# Changes to a nanobody against small ubiquitin-related modifier 2-B

The target was small ubiquitin-related modifier 2-B.

Target sequence: MADDKPKEGVKTENNDHINLKVAGQDGSVVQFKIKRHTPLNKLMKAYCERQGLSMRQIRFRFDGQPINETDTPAQLEMEDEDTIDVFQQQTGGSY

Starting nanobody (VHH), numbered sequentially rather than by an antibody scheme: QVQLVESGGGLVQPGGSLRLSCAASGFPFDEDNMNWVRQPPGKGLEWVSGIDKDGDIATYADSVEGRFTIIRDNDKKMVYLQMTSLKTEDTAVYYCAKDARFGHSPKRIGKRLDSEGQGTQVTVSS

The predicted pose of the binder on its target:
């Protein structure tokens, strides 16, 4: 998929997929390859499962803006190698 | 009844490339996420890459990010691992594995995989 190079007239997975980086506050970076029209909640769920985090306890932002569950990379005009930032949300753990 | 048959391994020099294949049968392939895991000599299982059942999203271990690509073909019931820029630390037996979960941590994938094949040996040596 990523190793395929488009030729004239060929519709490839490169138009359908981009690489996105998800950066945590601890300096960690996890990379996902995702179709441009896939809702980003799929990426957010996958990140939480990989990191052992709860989706309710973190927030995802792109260019400083919250990402809605139904947003897609295409809708947010994300480009290859763009970064999504993750922030901890401390709501239920306070005194 | 689940069958996963890996192939495509071999001996390559550092910087080389290989494409691993996994032929699946005996289960509804398009309903499971697929993974590659590996076992380096004398070490435990290490998760390498995973791809969701539809091929919409894939993720990679840090050690292989940018060098390996996981691909699935649900019509042919195949999973592939395209490996480039191979390093000596990539030497391992590679296994194709199915799992109901996606986004496994490396440790949890090794402990929670439903099935693995016999593996294919990749040796990276000068």
């Amino acid at each position: 998929m990523a190793d395929d190079k488009p030729k004239e007239g060929v519709k490839t997975e490169n138009n359908d997929h981009i690489n996105l980086k998800v950066a945590g506050q601890d300096g960690s970076v996890v990379q996902f390859k995702i179709k441009r029209h896939t809702p980003l909640n799929k990426l957010m769920k996958a990140y939480c499962e990989r990191q052992g985090l709860s989706m309710r306890q973190i927030r995802f932002r792109f260019d400083g803006q919250p990402i809605n569950e139904t947003d897609t990379p295409a809708q947010l005009e994300m480009e290859d190698e763009d970064t999504i930032d993750v922030f901890q949300q401390q709501t239920g753990g306070s005194y | 009844q689940v069958q996963l048959v890996e192939s495509g391994g071999g001996l390559v020099q550092p910087g080389g490339s290989l494409r691993l294949s996994c032929a699946a049968s005996g289960f509804p392939f398009d309903e499971d996420n697929m993974n590659w895991v590996r076992q380096p000599p004398g070490k435990g299982l290490e998760w390498v890459s995973g791809i969701d059942k539809d091929g919409d999203i894939a993720t990679y271990a840090d050690s292989v990010e940018g060098r390996f690509t996981i691909i699935r073909d649900n019509d042919k019931k195949m999973v592939y691992l395209q490996m480039t820029s191979l390093k000596t630390e990539d030497t391992a037996v590679y296994y194709c594995a199915k799992d109901a979960r996606f986004g496994h941590s490396p440790k949890r994938i090794g402990k929670r995989l439903d099935s693995e094949g016999q593996g294919t040996q990749v040796t990276v040596s000068s």

All structures and binding outcomes here were computational predictions, and none was measured.

## Candidate 1: A58S/R101Q

Binder A58 shared a backbone hydrogen bond with target K33, and R101 grazed target E49. Given both changes, the binder was predicted to bind far better, and it became the template, the best design so far and the base for further changes. Both contacts persisted, and binder Y60 settled against target K33. These small differences did not explain the size of the gain, and neither change could be credited alone.

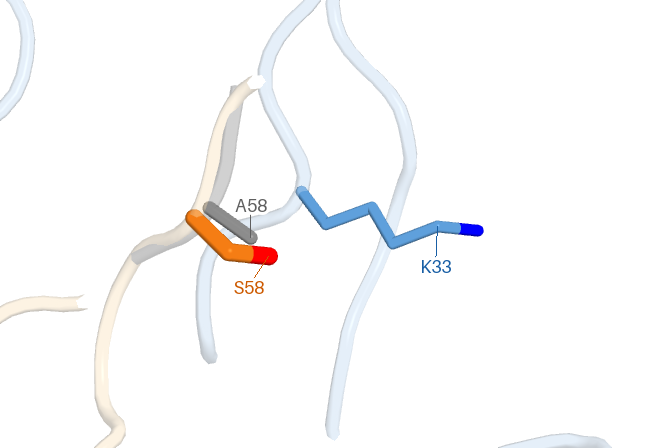
A58S beside target K33, with the old side chain gray, the new one orange and target residues blue. The close-ups each come from a single predicted structure, whose polar contacts are dashed; the text follows the consensus of the predictions, so the two can differ.

## Candidate 2: S58G/T59Y

Binder S58 paired with the target K33 backbone, while T59 lay against target F32 and hydrogen-bonded to R50 and the Q31 backbone. Relative to the template, the modelled interaction was far weaker. G58 kept the pairing, but Y59 traded both hydrogen bonds for contact with target A46, and binder D99 approached the like-charged target E49. Tyrosine may have been too bulky, or glycine too flexible for the paired strand.

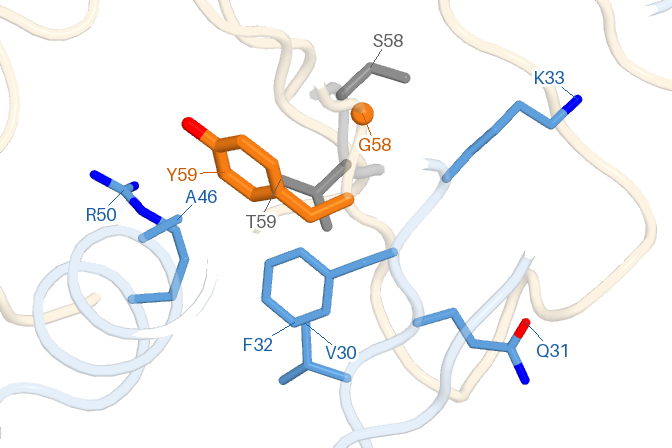
S58G/T59Y with target Q31, F32, K33, A46 and R50.

## Candidate 3: T59L/G103H/S105T

Binder T59 contacted target Q31, F32 and R50; G103 and S105 skimmed target R50, and S105 also E49. Versus the template, this candidate was predicted to bind about equally well and was not kept. L59 rested on target F32 and A46, and binder Y60 gained a backbone bond to target Q31, perhaps offsetting threonine's lost hydrogen bonds. H103 and T105 made little or no contact.

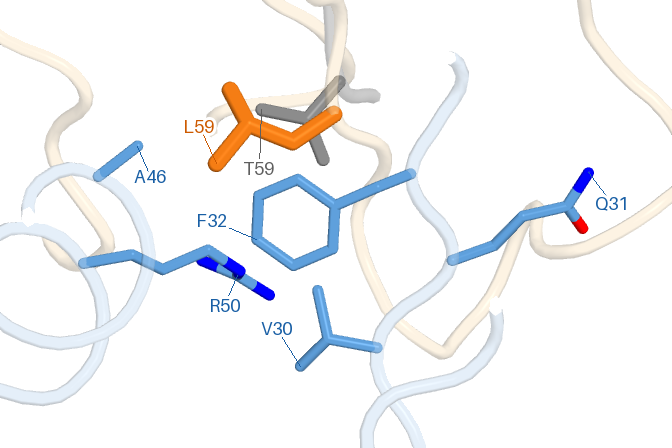
T59L with target Q31, F32, A46 and R50.

## Candidate 4: D54Q/G55Q/S58D

Binder D54 formed a salt bridge with target K42, while the G55 and S58 backbones bonded to target H17 and K33. With the changes in place, the binder was expected to fall far short of the template. It could not be placed reliably on the target, so no contacts were available to explain the loss.

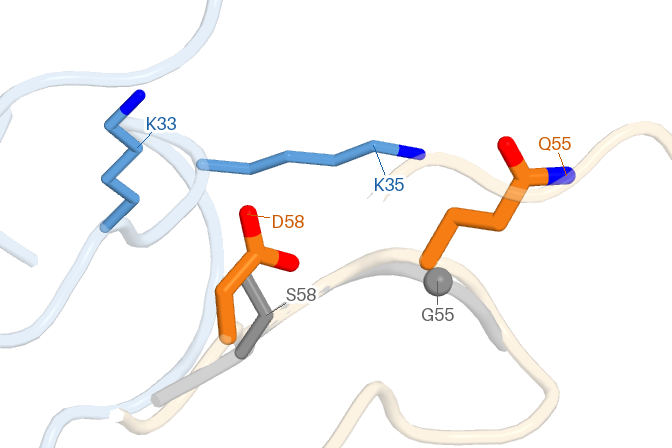
G55Q/S58D with target K33 and K35.

## Candidate 5: D54K/I57L/R108G

Binder D54 paired with target K42, I57 nestled among target F32, I34 and L43, and R108 had no lasting contact. No appreciable effect on affinity was expected, and the template stayed. L57 kept the hydrophobic contacts and added target K42, which K54 only brushed. The D54 salt bridge seemed dispensable, unless the other changes compensated.

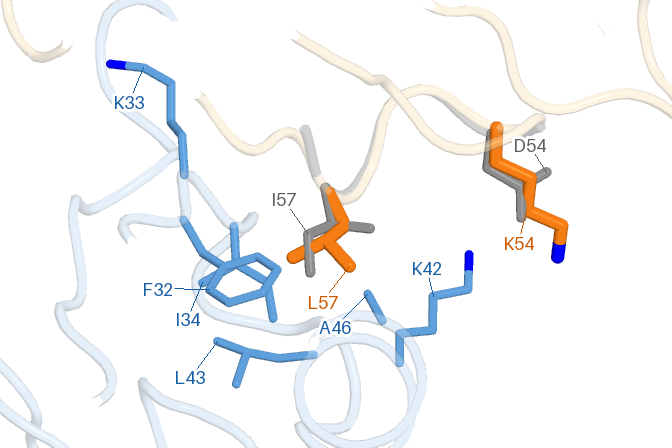
D54K/I57L with target F32, I34, K42 and L43.

## Candidate 6: D52Y/S58N/S105G

Binder D52 formed a salt bridge with target K42, S58 paired with target K33, and S105 grazed target E49 and R50. Given these changes, the binder was predicted to bind far worse. No dependable binding arrangement emerged. Replacing an acid beside a lysine with a large ring was one plausible cause.

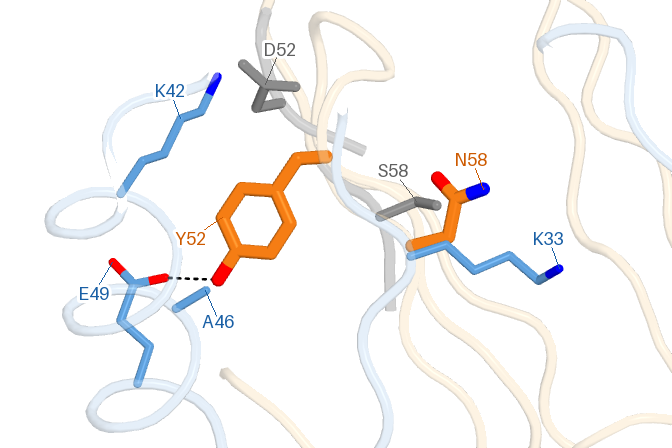
D52Y/S58N with target K33, K42, A46 and E49.

## Candidate 7: D52G/P106W

Binder D52 offset the charge of target K42, and P106 lightly touched target R50. Relative to the template, the computed interaction was weaker. Neither new residue held a contact, although binder D56 gained a hydrogen bond to target T38. As in candidate 6, losing the D52 salt bridge may have been costly.

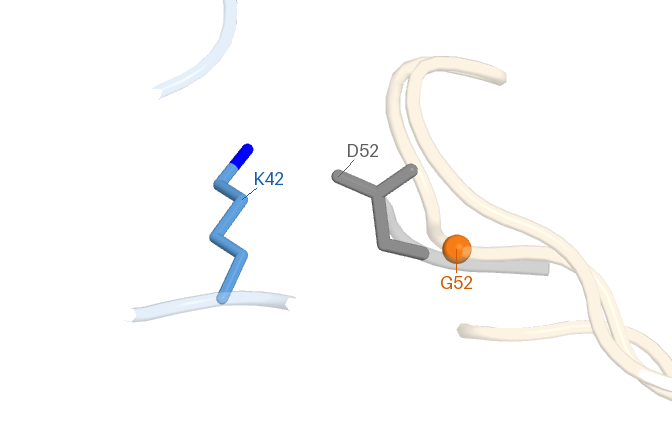
D52G with target K42.

## Candidate 8: I57V/S58R/F102L

Binder I57 sat against target F32, I34 and L43, S58 paired with target K33, and F102 covered target A46. Versus the template, predicted binding was far worse. The complex was too uncertain to assign contacts. Smaller hydrophobic side chains may have left gaps, or arginine may have been repelled by target K33.

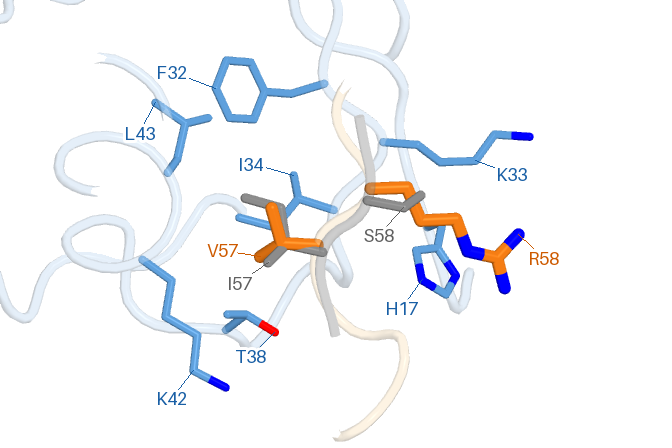
I57V/S58R with target F32, K33, I34 and L43.

## Candidate 9: D54K/I57L/S105F

Binder D54 bridged to target K42, I57 met target F32, I34 and L43, and S105 skimmed target E49 and R50. With these changes, the modelled binder roughly matched the template, which was retained. L57 again added target K42, K54 only grazed target K35, and F105 found no stable partner. This supported the inference that position 54 did not require an acid.

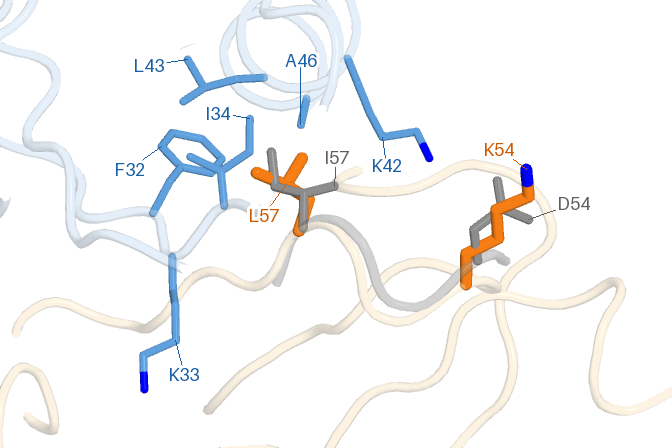
D54K/I57L with target F32, K33, I34, K42 and L43.

## Candidate 10: S58Q/G103W

Binder S58 bonded to the target K33 backbone, and G103 scarcely reached target R50. The predicted effect on affinity was detrimental. Q58 kept the bond and leaned on K33, while W103 made no steady contact. Binder T59 lost its hydrogen bonds to target Q31 and R50, suggesting that a longer side chain at 58 disturbed its neighbour.

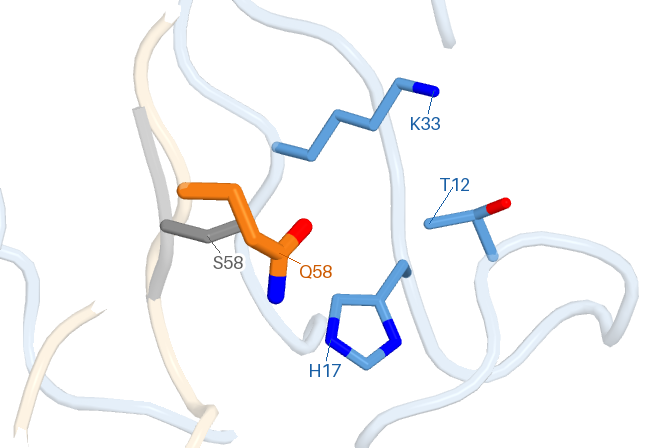
S58Q with target T12, H17 and K33.

## Candidate 11: I57L/S58E/Q101K

Binder I57 contacted target F32, I34 and L43, S58 paired with target K33, and Q101 brushed target E49. Given these changes, the binder was expected to bind worse. L57 added target K42, and E58 lay against target H17 and K33, hydrogen-bonding to the histidine. K101 remained marginal. Binder T59 again lost both hydrogen bonds, so extra length at 58 may have cost more than it gained.

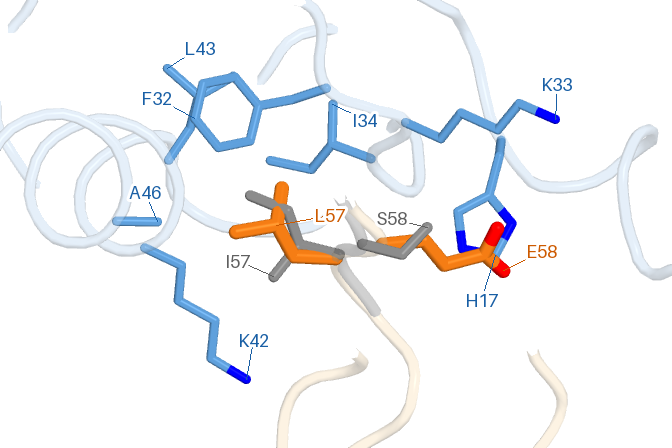
I57L/S58E with target H17, F32, K33 and K42.

## Candidate 12: I57L/T59G/I109R

Binder I57 touched target F32, I34 and L43, T59 engaged target Q31, F32 and R50, and I109 had no regular partner. Relative to the template, the predicted interaction was stronger, and this candidate became the new template.

L57 added target K42, G59 only skimmed target Q31 and F32, and R109 stayed unengaged. Binder Y60 gained a backbone bond with target Q31, while binder E65 exchanged its hydrogen bond to Q31 for a salt bridge with target K21. Glycine may have let the strands pair more comfortably. I57L had not brought a gain in earlier combinations, but none of the three changes was isolated.

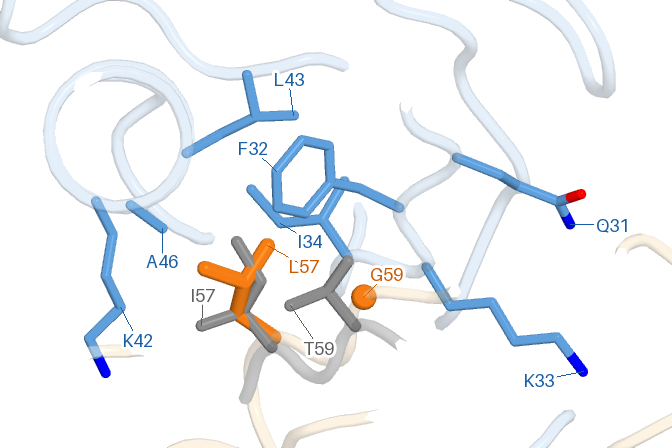
I57L/T59G with target Q31, F32, I34, K42 and L43.

## Candidate 13: D56W/L57V

Binder D56 paired with the target K35 backbone and formed salt bridges with K35 and K42; L57 contacted target F32, I34, K42 and L43. Versus the new template, computed binding was far worse. W56 rested on target T38 and K42 without the backbone bond or salt bridges, and V57 no longer reached target L43. Both charge pairing and hydrophobic fit probably suffered.

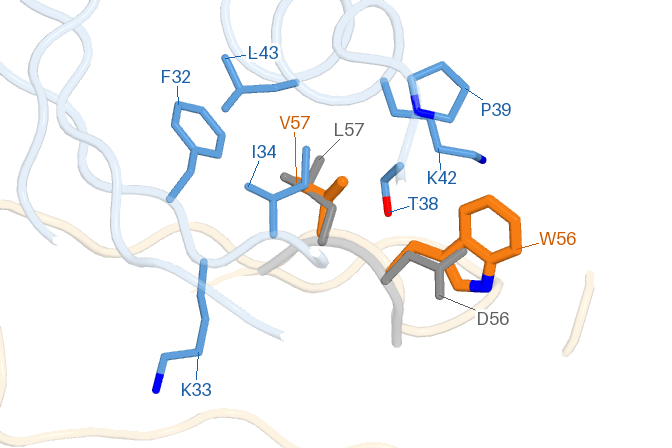
D56W/L57V with target F32, I34, T38, K42 and L43.

## Candidate 14: D56F/F102N

Binder D56 bridged target K35 and K42, while F102 lay on target F32 and A46 and made a backbone hydrogen bond to E49. With both replaced, the binder was predicted to underperform the template. F56 kept the backbone pairing and touched target K35 and T38, but could not form salt bridges. N102 disengaged from the target. Either loss could have explained the decline.

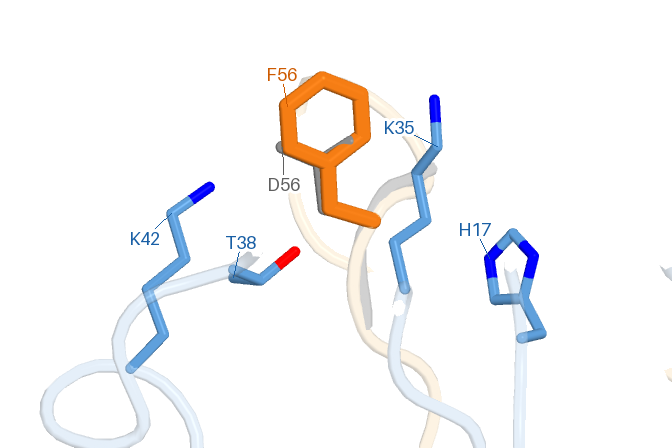
D56F with target H17, K35, T38 and K42.

## Candidate 15: D54N/L57V/S58G

Binder D54 paired with target K42, L57 filled the hydrophobic patch around target F32, and S58 bonded to target K33. The expected effect on affinity was strongly detrimental. No trustworthy placement was found, leaving the cause open, although L57V and S58G had each appeared in earlier large predicted losses.

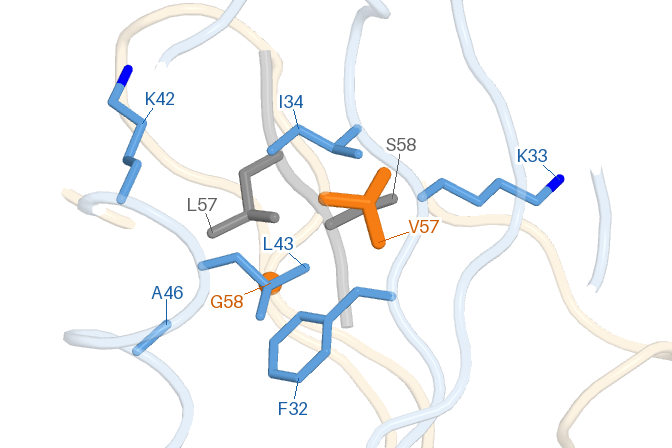
L57V/S58G laid onto the earlier design's pose, with target F32, K33, I34 and L43.

## Candidate 16: K107P/R112Y

Neither binder K107 nor R112 touched the target consistently. Given these changes, the binder was predicted to bind worse. The new residues also stayed clear, and binder Y60 lost contact with target K33. Direct contacts did not explain the result; proline may have reshaped the loop.

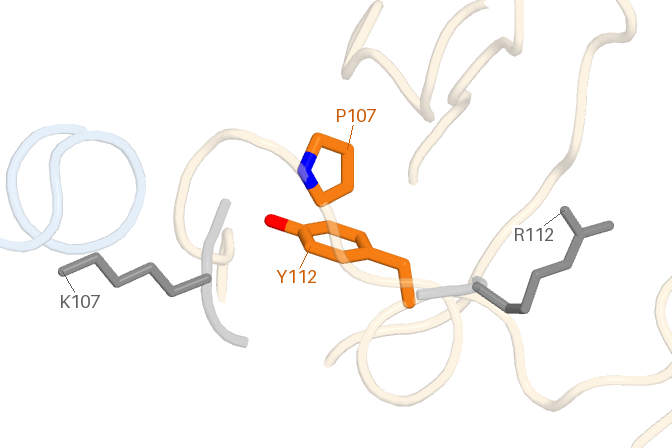
K107P/R112Y with the old binder laid onto the new pose and no target residue close enough to draw.

## Candidate 17: L57Q/G59M/F102Y

Binder L57 occupied the target's hydrophobic patch, G59 grazed target Q31 and F32, and F102 engaged target F32, A46 and E49. Relative to the template, the modelled interaction was weaker. Q57 stayed in the patch and hydrogen-bonded to the target K42 and L43 backbones. M59 met target F32 and A46, while Y102 left them and made only a backbone bond to target R50. Burying an amide may have been costly, or methionine may have displaced the ring.

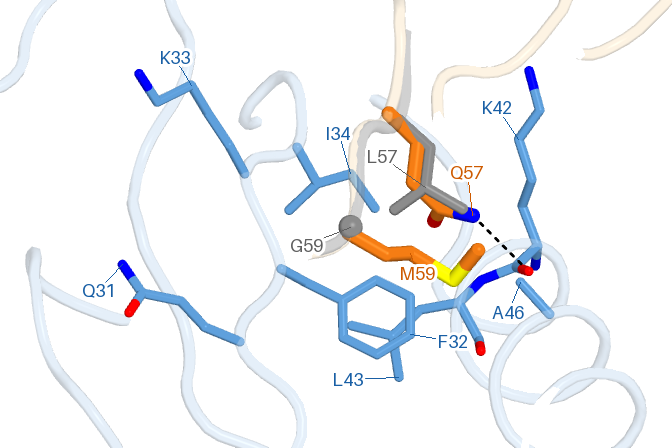
L57Q/G59M with target F32, K42, L43 and A46.

## Candidate 18: D54N/G59D

Binder D54 bridged to target K42, and G59 lightly met target Q31 and F32. Versus the template, predicted binding was far worse. N54 lost the salt bridge, while D59 gained one with target R50 and pressed against F32. Binder Y60 lost target K33, and F102 its bond to target E49. Since D54K had been tolerated, a charge beside the hydrophobic F32 was the likelier problem.

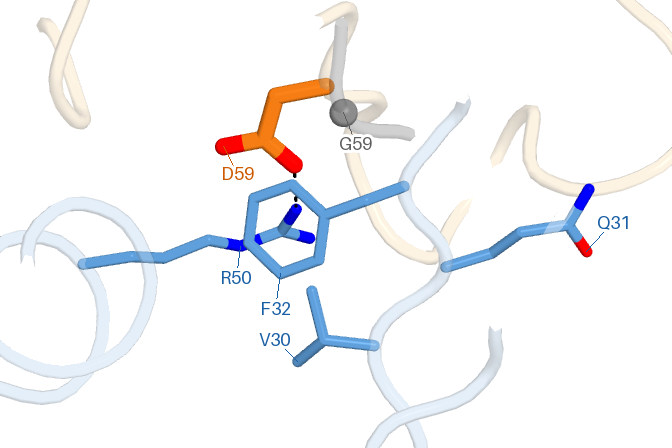
G59D with target V30, Q31, F32 and R50.

## Candidate 19: D56T/S58A

Binder D56 formed salt bridges with target K35 and K42, and the D56 and S58 backbones paired with target K35 and K33. With these changes in place, the binder was expected to underperform the template. Both backbone bonds survived, but T56 offered only a hydrogen bond to target K42 in place of the bridges, and binder Y60 lost target K33. The missing charge probably mattered, though undoing A58S may also have contributed.

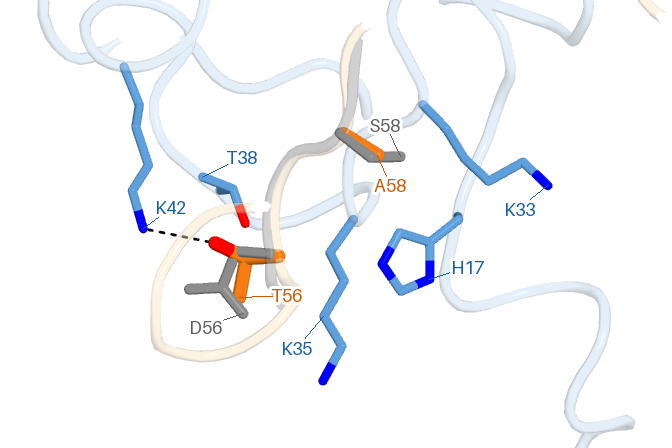
D56T/S58A with target K33, K35, T38 and K42.

## The final design and what the target favored

Candidate 12 was the best overall, carrying I57L/A58S/T59G/R101Q/I109R. It was predicted to bind far better than the start, with moderate confidence in the modelled interface.

Final sequence: QVQLVESGGGLVQPGGSLRLSCAASGFPFDEDNMNWVRQPPGKGLEWVSGIDKDGDLSGYADSVEGRFTIIRDNDKKMVYLQMTSLKTEDTAVYYCAKDAQFGHSPKRRGKRLDSEGQGTQVTVSS

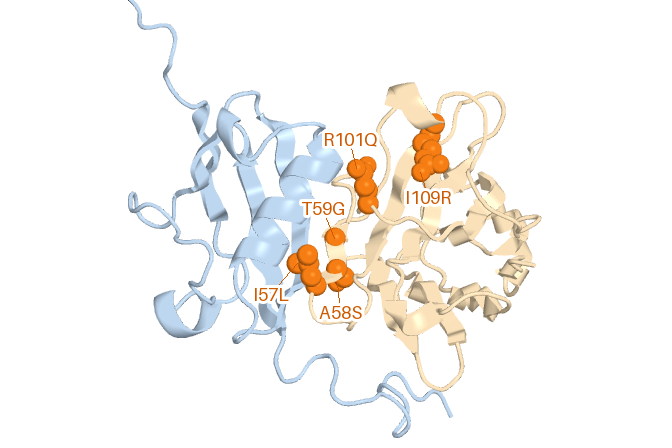
The final complex, with the target pale blue, the binder pale orange and side chains differing from the start as orange spheres.

The predictions favored a binder strand that paired through positions 56, 58 and 60 with the backbone of target K35, K33 and Q31. Because changes came in groups, the side-chain preferences remained inferences. Aspartates at binder 52 and 56 suited target K42, with D56 also reaching K35, whereas 54 tolerated lysine. Leucine or isoleucine at 57 fitted target F32, I34 and L43. Serine did best at 58 and glycine at 59, with threonine or leucine workable at the latter. Binder F102 covered target F32 and A46, while W47 met target R50 and E65 paired with target K21.

The predictions argued against removing the acids at binder 52 or 56, valine or glutamine at 57, glycine or larger side chains than serine at 58, tyrosine, methionine or aspartate at 59, and replacing F102. Large aromatics at 103, 105 and 106 found no steady partner, and added contacts did not reliably improve predicted binding when the paired strand's existing contacts were disturbed.